A protein surface rich in lysine, arginine, asparagine and serine poses a difficult chemical problem. Its polar groups are already well served by water, and a binder must replace that water with suitably placed partners. The site considered here, on a DUF5626 family protein, was such a surface, and the binder was an antibody Fv. Structures and binding effects throughout are computed predictions, and none is an experimental measurement.

Target sequence: MNYTTGSTMYLPYGSYTRKVTGTSIAVSMGFTAKTYVSKNTANTKITSATNPWGQAWLGSLDTPTLSRPSKKSAKVTSQFTNNVASTTVWVKGTIVENHKLVTTYFL

Starting design: VH: EVQLVESGGGLVQPGGSLRLSCAASGFTSKDGQMHWVRQAPGKGLEWVASIDLEDGKTYYADSVKGRFTISADTSKNTAYLQMNSLRAEDTAVYYCARVDDDEGIGLAYWGQGTLVTVSS VL: DIQMTQSPSSLSASVGDRVTITCRASQSIMNELAWYQQKPGKAPKLLIYSASTLQSGVPSRFSGSRSGTDFTLTISSLQPEDFATYYCQQYYDTPYTFGQGTKVEIK

This is the structural model for those sequences.
């Protein structure tokens, strides 16, 4: 499956709240993630994902749904429908290299 | 609902072996940390071993290195502690414990414990 | 290895008393310390993680604080169900050592 790599945010040690957002010409979607970063990388994780939202232009979105593919990732998913097609759209935040929150999306 | 159940404890002679199991259910993630913590009769808690299921890395207390092996079968949601060359000082209740998938890093979930007695 | 020195080893207190238990780490562990409560014949119960964050479902009379490498568990008004043994544990670096425990007894 093809996807876009969006922003990368630096994560300092400790707990922070970050907004994970993806935007295309037709759809914007996002959610709020709490992140915890430790020097002990086994303890680094996303501690919560909340407040999913979505907005569509020239179409509609189903209610966005949150999921946790791993301890270091969180994902919002929806169905985008217009007069041509219906497709699954999503935005995912992933902690990589202990200090980077990388957004990827398919919108 | 999250649940941890230990099994495999019993009576064994010094130098013997036992394998403990910790069956986990109700967790939404397969990449959490699993821990073994023991408590000798009338004594405090002692961390024994852990495994990080994200990368499979294992960690041991000095008192058990070379004798105990922690492992996991993620398809069965089960962690194991293979205990070899057992000594009298290994006599304890062995608990398995796990970090919550979403909340914090502390050991939020504990099993009931399984007793290992090493005696002639 | 990081040693956790817990004090006192035991204390006697009455219902309603304010109780303070201290752990000192032999080196910096940042905020990667947890407090556990254990009653006879039962598994430990997590009270506090990250030095001061209260675990869900734990009464608000429990609190934790940090000053450098000194960590404190406080029970603001001791209740009958709080007579137990309390342990700190650092999870900053392996081995994830516990303090020796503090037994809180009825006076």
């Amino acid at each position: 499956m093809n996807y876009t790599t969006g922003s990368t945010m630096y994560l300092p040690y400790g707990s922070y709240t970050r907004k994970v957002t993806g935007t295309s010409i037709a759809v914007s979607m996002g959610f709020t993630a709490k992140t915890y970063v430790s020097k002990n990388t086994a303890n680094t994780k996303i501690t919560s994902a909340t407040n999913p939202w979505g907005q569509a232009w020239l179409g509609s979105l189903d209610t966005p749904t949150l999921s946790r593919p791993s301890k270091k990732s969180a994902k919002v998913t929806s169905q985008f429908t217009n007069n041509v097609a219906s497709t699954t759209v999503w935005v995912k935040g992933t902690i990589v290299e202990n200090h980077k929150l990388v957004t990827t999306y398919f919108l | 609902e999250v649940q941890l159940v230990e099994s495999g404890g019993g009576l064994v002679q010094p130098g013997g072996s036992l394998r403990l199991s910790c069956a986990a259910s109700g967790f939404t993630s397969k990449d959490g940390q699993m821990h073994w913590v023991r408590q000798a009769p009338g004594k405090g808690l002692e961390w024994v071993a852990s495994i990080d299921l994200e990368d499979g890395k294992t960690y041991y207390a000095d008192s058990v290195k070379g004798r105990f092996t922690i492992s996991a079968d993620t398809s069965k949601n089960t962690a194991y502690l293979q205990m070899n060359s057992l000594r009298a000082e290994d006599t304890a209740v062995y608990y398995c414990a796990r970090v919550d998938d979403d909340e914090g890093i502390g050991l939020a979930y504990w099993g009931q414990g399984t007793l290992v007695t090493v005696s002639s | 290895d990081i040693q956790m020195t817990q004090s006192p080893s035991s204390l006697s207190a009455s219902v309603g008393d304010r109780v303070t238990i201290t752990c000192r780490a032999s080196q910096s562990i940042m905020n990667e310390l947890a407090w556990y409560q254990q009653k006879p014949g039962k598994a430990p119960k997590l009270l506090i993680y990250s030095a001061s964050t209260l675990q869900s479902g734990v009464p608000s009379r429990f609190s934790g604080s940090r000053s450098g490498t000194d960590f404190t568990l406080t029970i603001s008004s001791l209740q009958p169900e709080d007579f137990a043994t309390y342990y700190c544990q650092q999870y900053y670096d392996t081995p994830y050592t516990f303090g020796q425990g503090t037994k809180v007894e009825i006076k």

Numbering runs sequentially along each chain rather than following an antibody convention. Antibody residues are marked heavy or light, and all others belong to the target. At the start, heavy CDR-H1 and CDR-H2 faced the target loop around K71, CDR-H3 reached K45 and R68, and the light chain met Y36, S38, N40 and N43. Each candidate was made from, and compared with, the best design so far, called the template.

With heavy D31Y + light D93E + light Y96F, computed binding went down. Heavy D31 had rested against S70 and K71 and hydrogen-bonded to the K71 backbone, whereas tyrosine made no lasting contact. Light F96 still touched N40 but lacked the hydroxyl needed for the former hydrogen bond. Light E93 gained a salt bridge to K39, which apparently could not offset these losses in the repositioned complex.

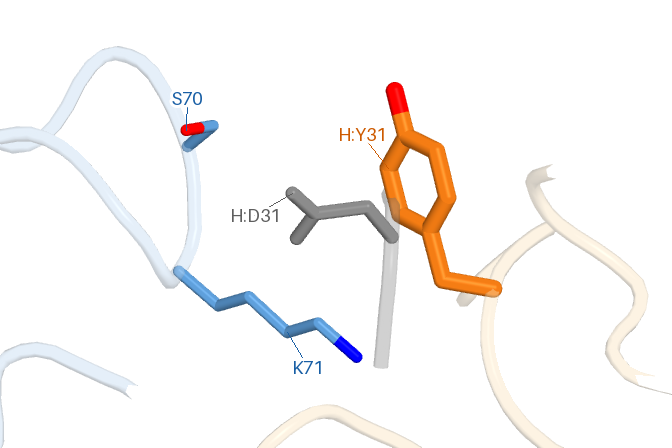
Heavy D31Y beside target S70 and K71, with the old side chain gray, the new one orange and target residues blue. These views use one predicted model apiece and draw its polar contacts as dashes; the text follows the consensus of the predictions, so the two can differ.

Computed binding also went down for heavy G104I + heavy I105Y + light Y92F. Isoleucine at heavy 104 lost the glycine's backbone hydrogen bond to K45, and tyrosine at heavy 105 kept N43 and K45 but left Y36. Light F92 retained a backbone bond to N40. The antibody moved and heavy D31 lost its bond to K71, suggesting that the bulkier CDR-H3 fitted poorly.

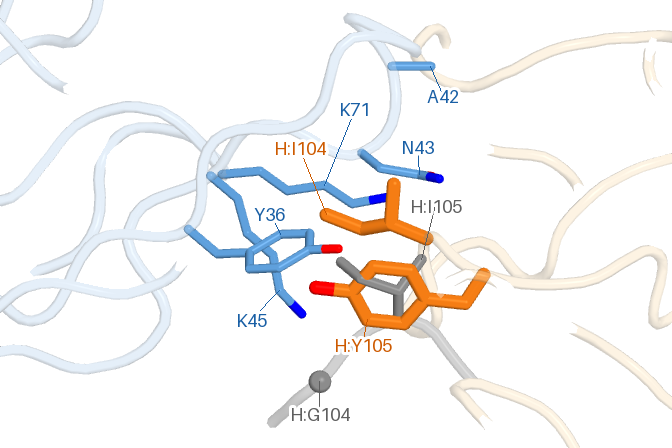
Heavy I105Y and G104I near target Y36, A42, N43, K45 and K71.

Light Y91H + light Y92F sent computed binding far down. These CDR-L3 tyrosines had bonded through their backbones, both to N40 and light Y91 also to N43. Their side chains may have supported that loop shape, but no reliable complex was predicted in which to check.

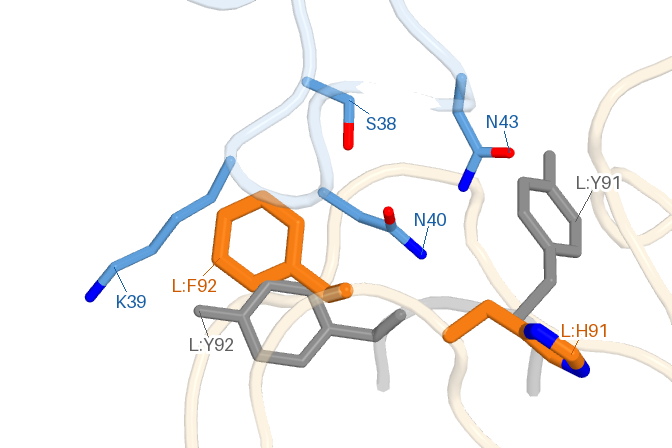
Light Y92F and Y91H with target S38, K39, N40 and N43.

After light M30L + light D93L, computed binding stayed about level. Light M30 had only grazed Y13 and K39, and light D93 had grazed N40. Neither leucine made a persistent contact, so little seemed to be at stake at these edge positions.

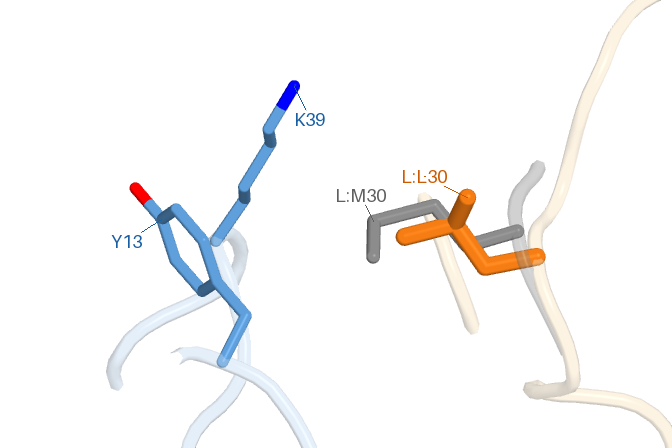
Light M30L near target Y13 and K39.

The candidate heavy D31Y + light Y96L took computed binding sharply down. It removed the side chains that had hydrogen-bonded to the K71 backbone and to N40, in different parts of the site. The resulting complex was too uncertain to apportion the loss.

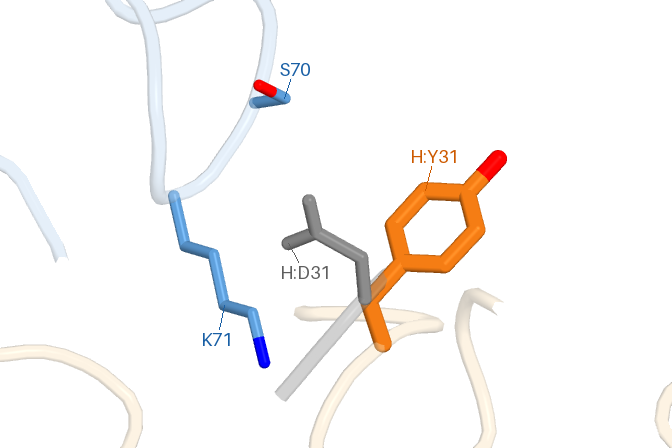
Heavy D31Y alongside target S70 and K71.

For heavy D31W + heavy D101N + heavy G104Y, computed binding went down. Tryptophan at heavy 31 touched S70 but lost K71, and heavy 101 remained marginal. Tyrosine at heavy 104 lay against N43 and K45 in place of the backbone bond to K45. Aromatic contact appeared to be a poor exchange for hydrogen bonds here.

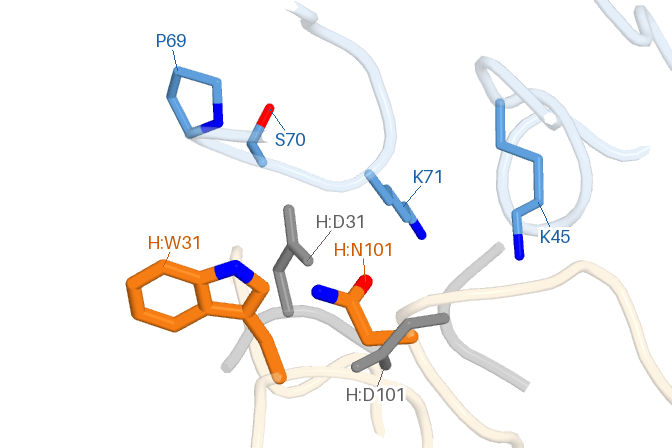
Heavy D31W and D101N with target K45, P69, S70 and K71.

Computed binding went steeply down with heavy D31N + heavy D52H + light E32Y. Both aspartates had engaged K71, heavy D52 through a salt bridge, while light E32 had hydrogen-bonded to Y36 and S38. No dependable arrangement emerged, although stripping these carboxylates from a positively charged site was a plausible cause.

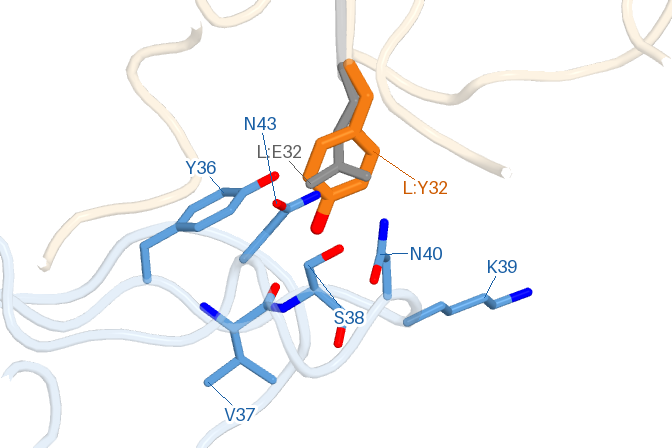
Light E32Y, laid onto the template's pose, with target Y36, V37, S38, K39, N40 and N43.

Heavy Q33Y + light E32Q likewise brought computed binding far down, leaving the antibody's placement uncertain. Heavy Q33 had bonded to N43 and the A42 backbone. At light 32, glutamine preserved the size of glutamate but replaced an accepting oxygen with a donating amide group, which may have suited the Y36 and S38 hydroxyls less well.

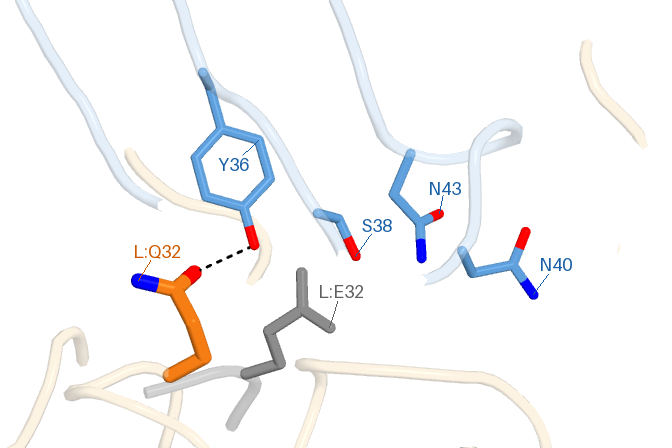
Light E32Q among target Y36, S38, N40 and N43.

When heavy I105V + light Y96M was tried, computed binding went down a long way. Valine shortened a side chain that had touched Y36, N43 and K45, and methionine could not reproduce the tyrosine hydroxyl's bond to N40. No trustworthy structure was available to show new contacts.

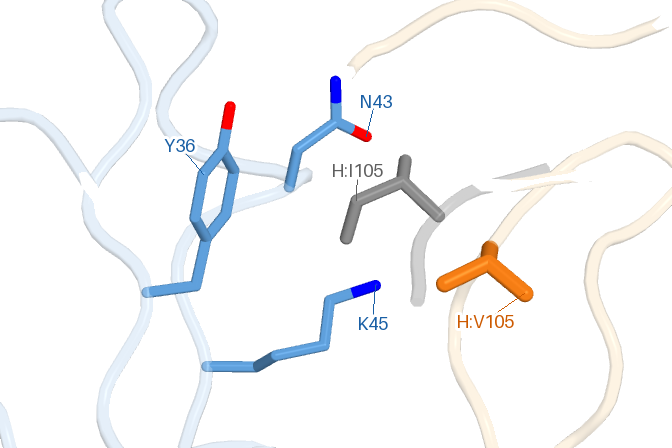
Heavy I105V near target Y36, N43 and K45.

With heavy S29T + heavy D102N + light Q55K, computed binding went up. Heavy S29 had scarcely reached K71, whereas threonine, with its extra methyl group, settled against S70. Heavy N102 replaced the salt bridge to R68 with a hydrogen bond, so a neutral partner could evidently serve there. Light 55 remained out of contact, and heavy G104 lost its bond to K45. The added contact at S70 may have helped, though no change was tested alone. This candidate became the template.

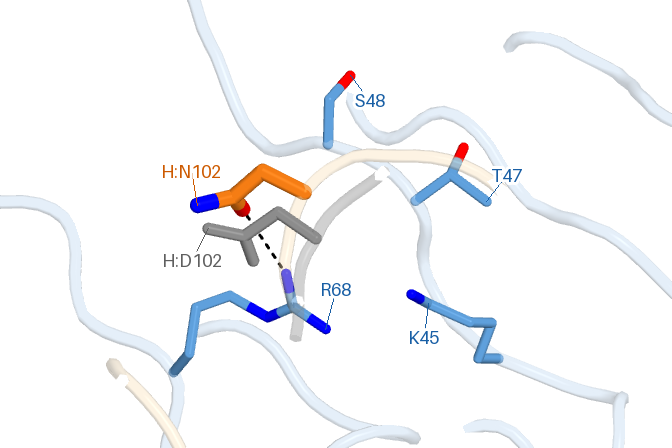
Heavy D102N with target K45, T47, S48 and R68.

Heavy T29N + light E32N + light Y96L drove computed binding far down. It replaced the threonine against S70, the glutamate bonded to Y36 and S38, and the tyrosine bonded to N40. Asparagine may have been too short at light 32, but the complex could not be modelled with confidence.

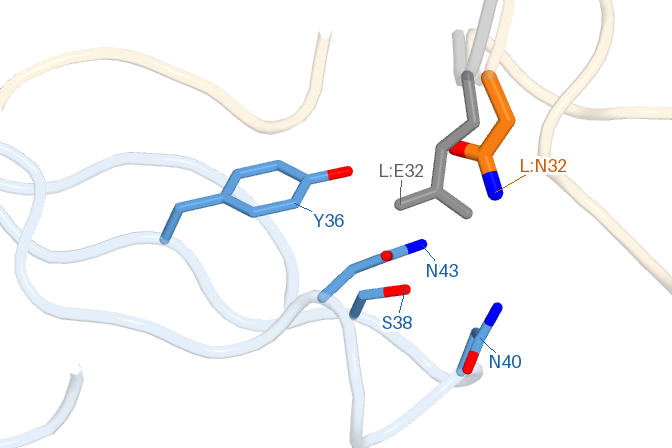
Light E32N, laid onto the template's pose, with target Y36, S38, N40 and N43.

Computed binding went well down, by a large margin, for heavy D101Y + heavy E103H + light Y91T. Heavy D101 had skirted the K45 strand and R68, while the backbones of heavy E103 and light Y91 had bonded to K45 and N43, respectively. Lost negative charge or altered loop shapes could have been responsible, as no reliable structure distinguished them.

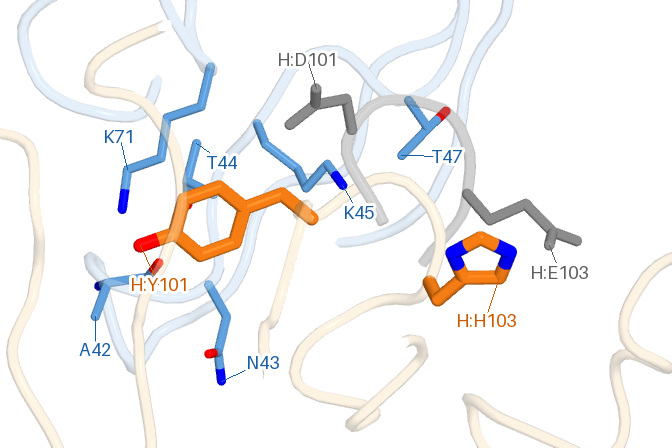
Heavy D101Y and E103H, laid onto the template's pose, with target A42, N43, T44, K45, T47 and K71.

The combination heavy D100Y + light Y91W + light Y92N pushed computed binding sharply down. Both light positions still made backbone hydrogen bonds. Heavy Y100, however, lost the aspartate's backbone bond to K45, and heavy I105 also parted from that lysine. Although heavy G104 regained its bond, a disturbed fit around K45 was one possible explanation.

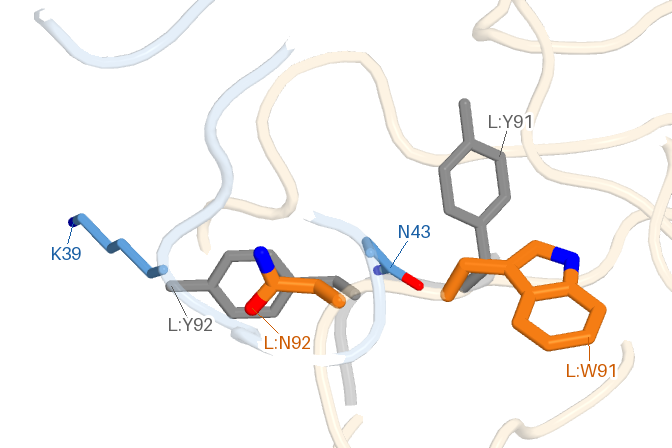
Light Y91W and Y92N near target K39 and N43.

For heavy E54G + heavy V99D, computed binding went up. Glycine gave up the salt bridges that heavy E54 had made with K71 and K72. At the base of CDR-H3, aspartate replaced a valine that had hardly reached K45 and formed a salt bridge with it. The exchange suggested that pairing this central lysine was worth more than the CDR-H2 contacts, especially since heavy D52 remained beside K71. Both changes entered the template.

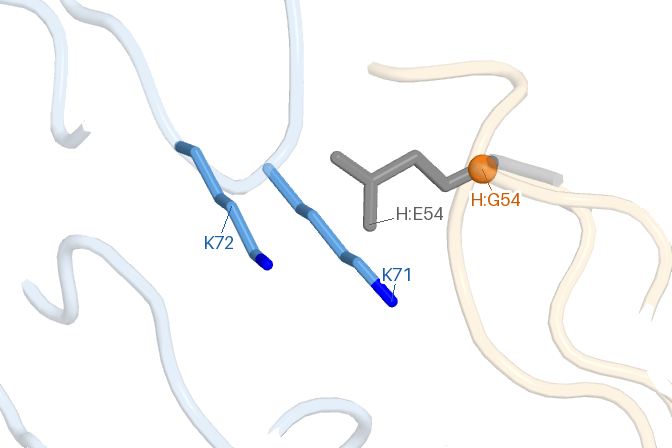
Heavy E54G beside target K71 and K72.

Heavy D31Y + light Y92H + light Y96H sent computed binding steeply down. Heavy Y31 lay against P69 and S70 without bonding to K71, and neighboring heavy T28 and T29 lost their contacts with R68 and S70. Light H92 kept the backbone bond to N40, but light H96 lost contact, perhaps because histidine has a shorter reach than tyrosine.

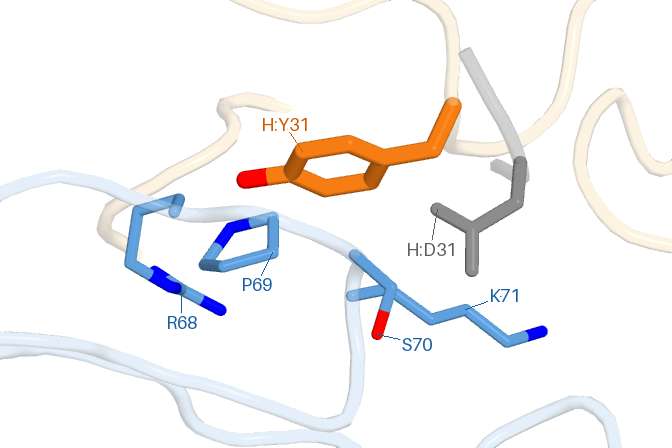
Heavy D31Y with target R68, P69, S70 and K71.

Computed binding went far down with heavy G32R + heavy D101N + heavy G104N. Arginine placed a positive charge close to K71, where glycine had made only a faint contact, and probably repelled it. Heavy N101 lost the backbone bond to R68. Heavy N104 bonded to the A42 backbone, but the antibody was displaced and heavy T28 and T29 lost their hold on R68 and S70.

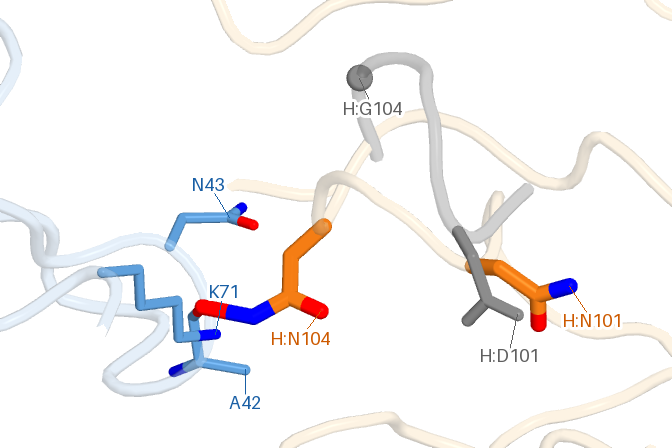
Heavy G104N and D101N with target A42, N43 and K71, the old binder laid onto the new pose.

With heavy K30S + heavy L53P + heavy I105N, computed binding went up. Isoleucine at heavy 105 had offered N43 and K45 only nonpolar contact, whereas asparagine touched N43 and hydrogen-bonded to its backbone. Heavy G104 recovered its bond to K45, while heavy Q33 lost its contacts with A42 and N43. Heavy 30 and 53 stayed away from the target, although removing a lysine and stiffening CDR-H2 with proline might have helped indirectly. These changes were retained together.

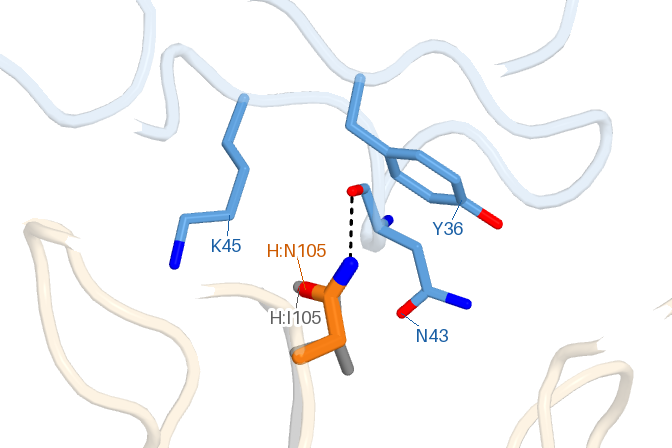
Heavy I105N near target Y36, N43 and K45.

That candidate was the best overall, with a confidently predicted interface and computed binding far above that of the start. It carried heavy S29T + K30S + L53P + E54G + V99D + D102N + I105N and light Q55K.

Final design: VH: EVQLVESGGGLVQPGGSLRLSCAASGFTTSDGQMHWVRQAPGKGLEWVASIDPGDGKTYYADSVKGRFTISADTSKNTAYLQMNSLRAEDTAVYYCARDDDNEGNGLAYWGQGTLVTVSS VL: DIQMTQSPSSLSASVGDRVTITCRASQSIMNELAWYQQKPGKAPKLLIYSASTLKSGVPSRFSGSRSGTDFTLTISSLQPEDFATYYCQQYYDTPYTFGQGTKVEIK

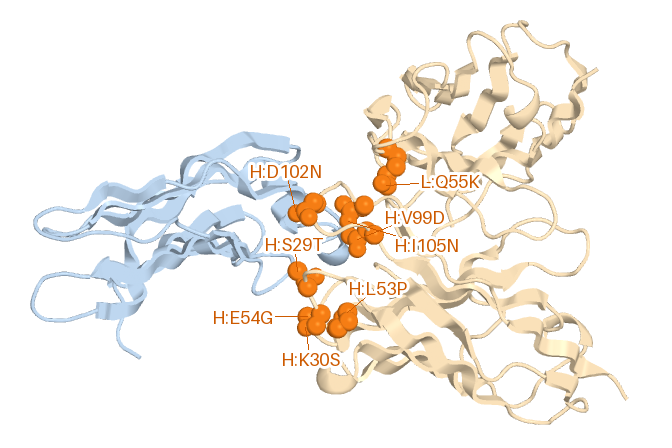
The final complex, with the target pale blue, the binder pale orange and side chains that differ from the start as orange spheres.

For this target, the predictions favor compact polar side chains placed against specific partners, though the grouped changes leave individual contributions uncertain. Target K71 is served by aspartates at heavy 31 and 52, and K45 by aspartate at heavy 99 together with the backbone of heavy 100, 103 and 104. Threonines at heavy 28 and 29 suit R68 and S70, while asparagines at heavy 102 and 105 bond to R68 and N43. On the light chain, the predictions favor glutamate at 32 for Y36, S38 and N43, tyrosine at 96 for N40, and the original tyrosines at 91 and 92, whose backbones meet N43 and N40. They disfavor aromatic replacements at heavy 31 or within CDR-H3, a side chain at heavy G104, positive charge beside K71, and loss of the light E32 carboxylate or light Y96 hydroxyl.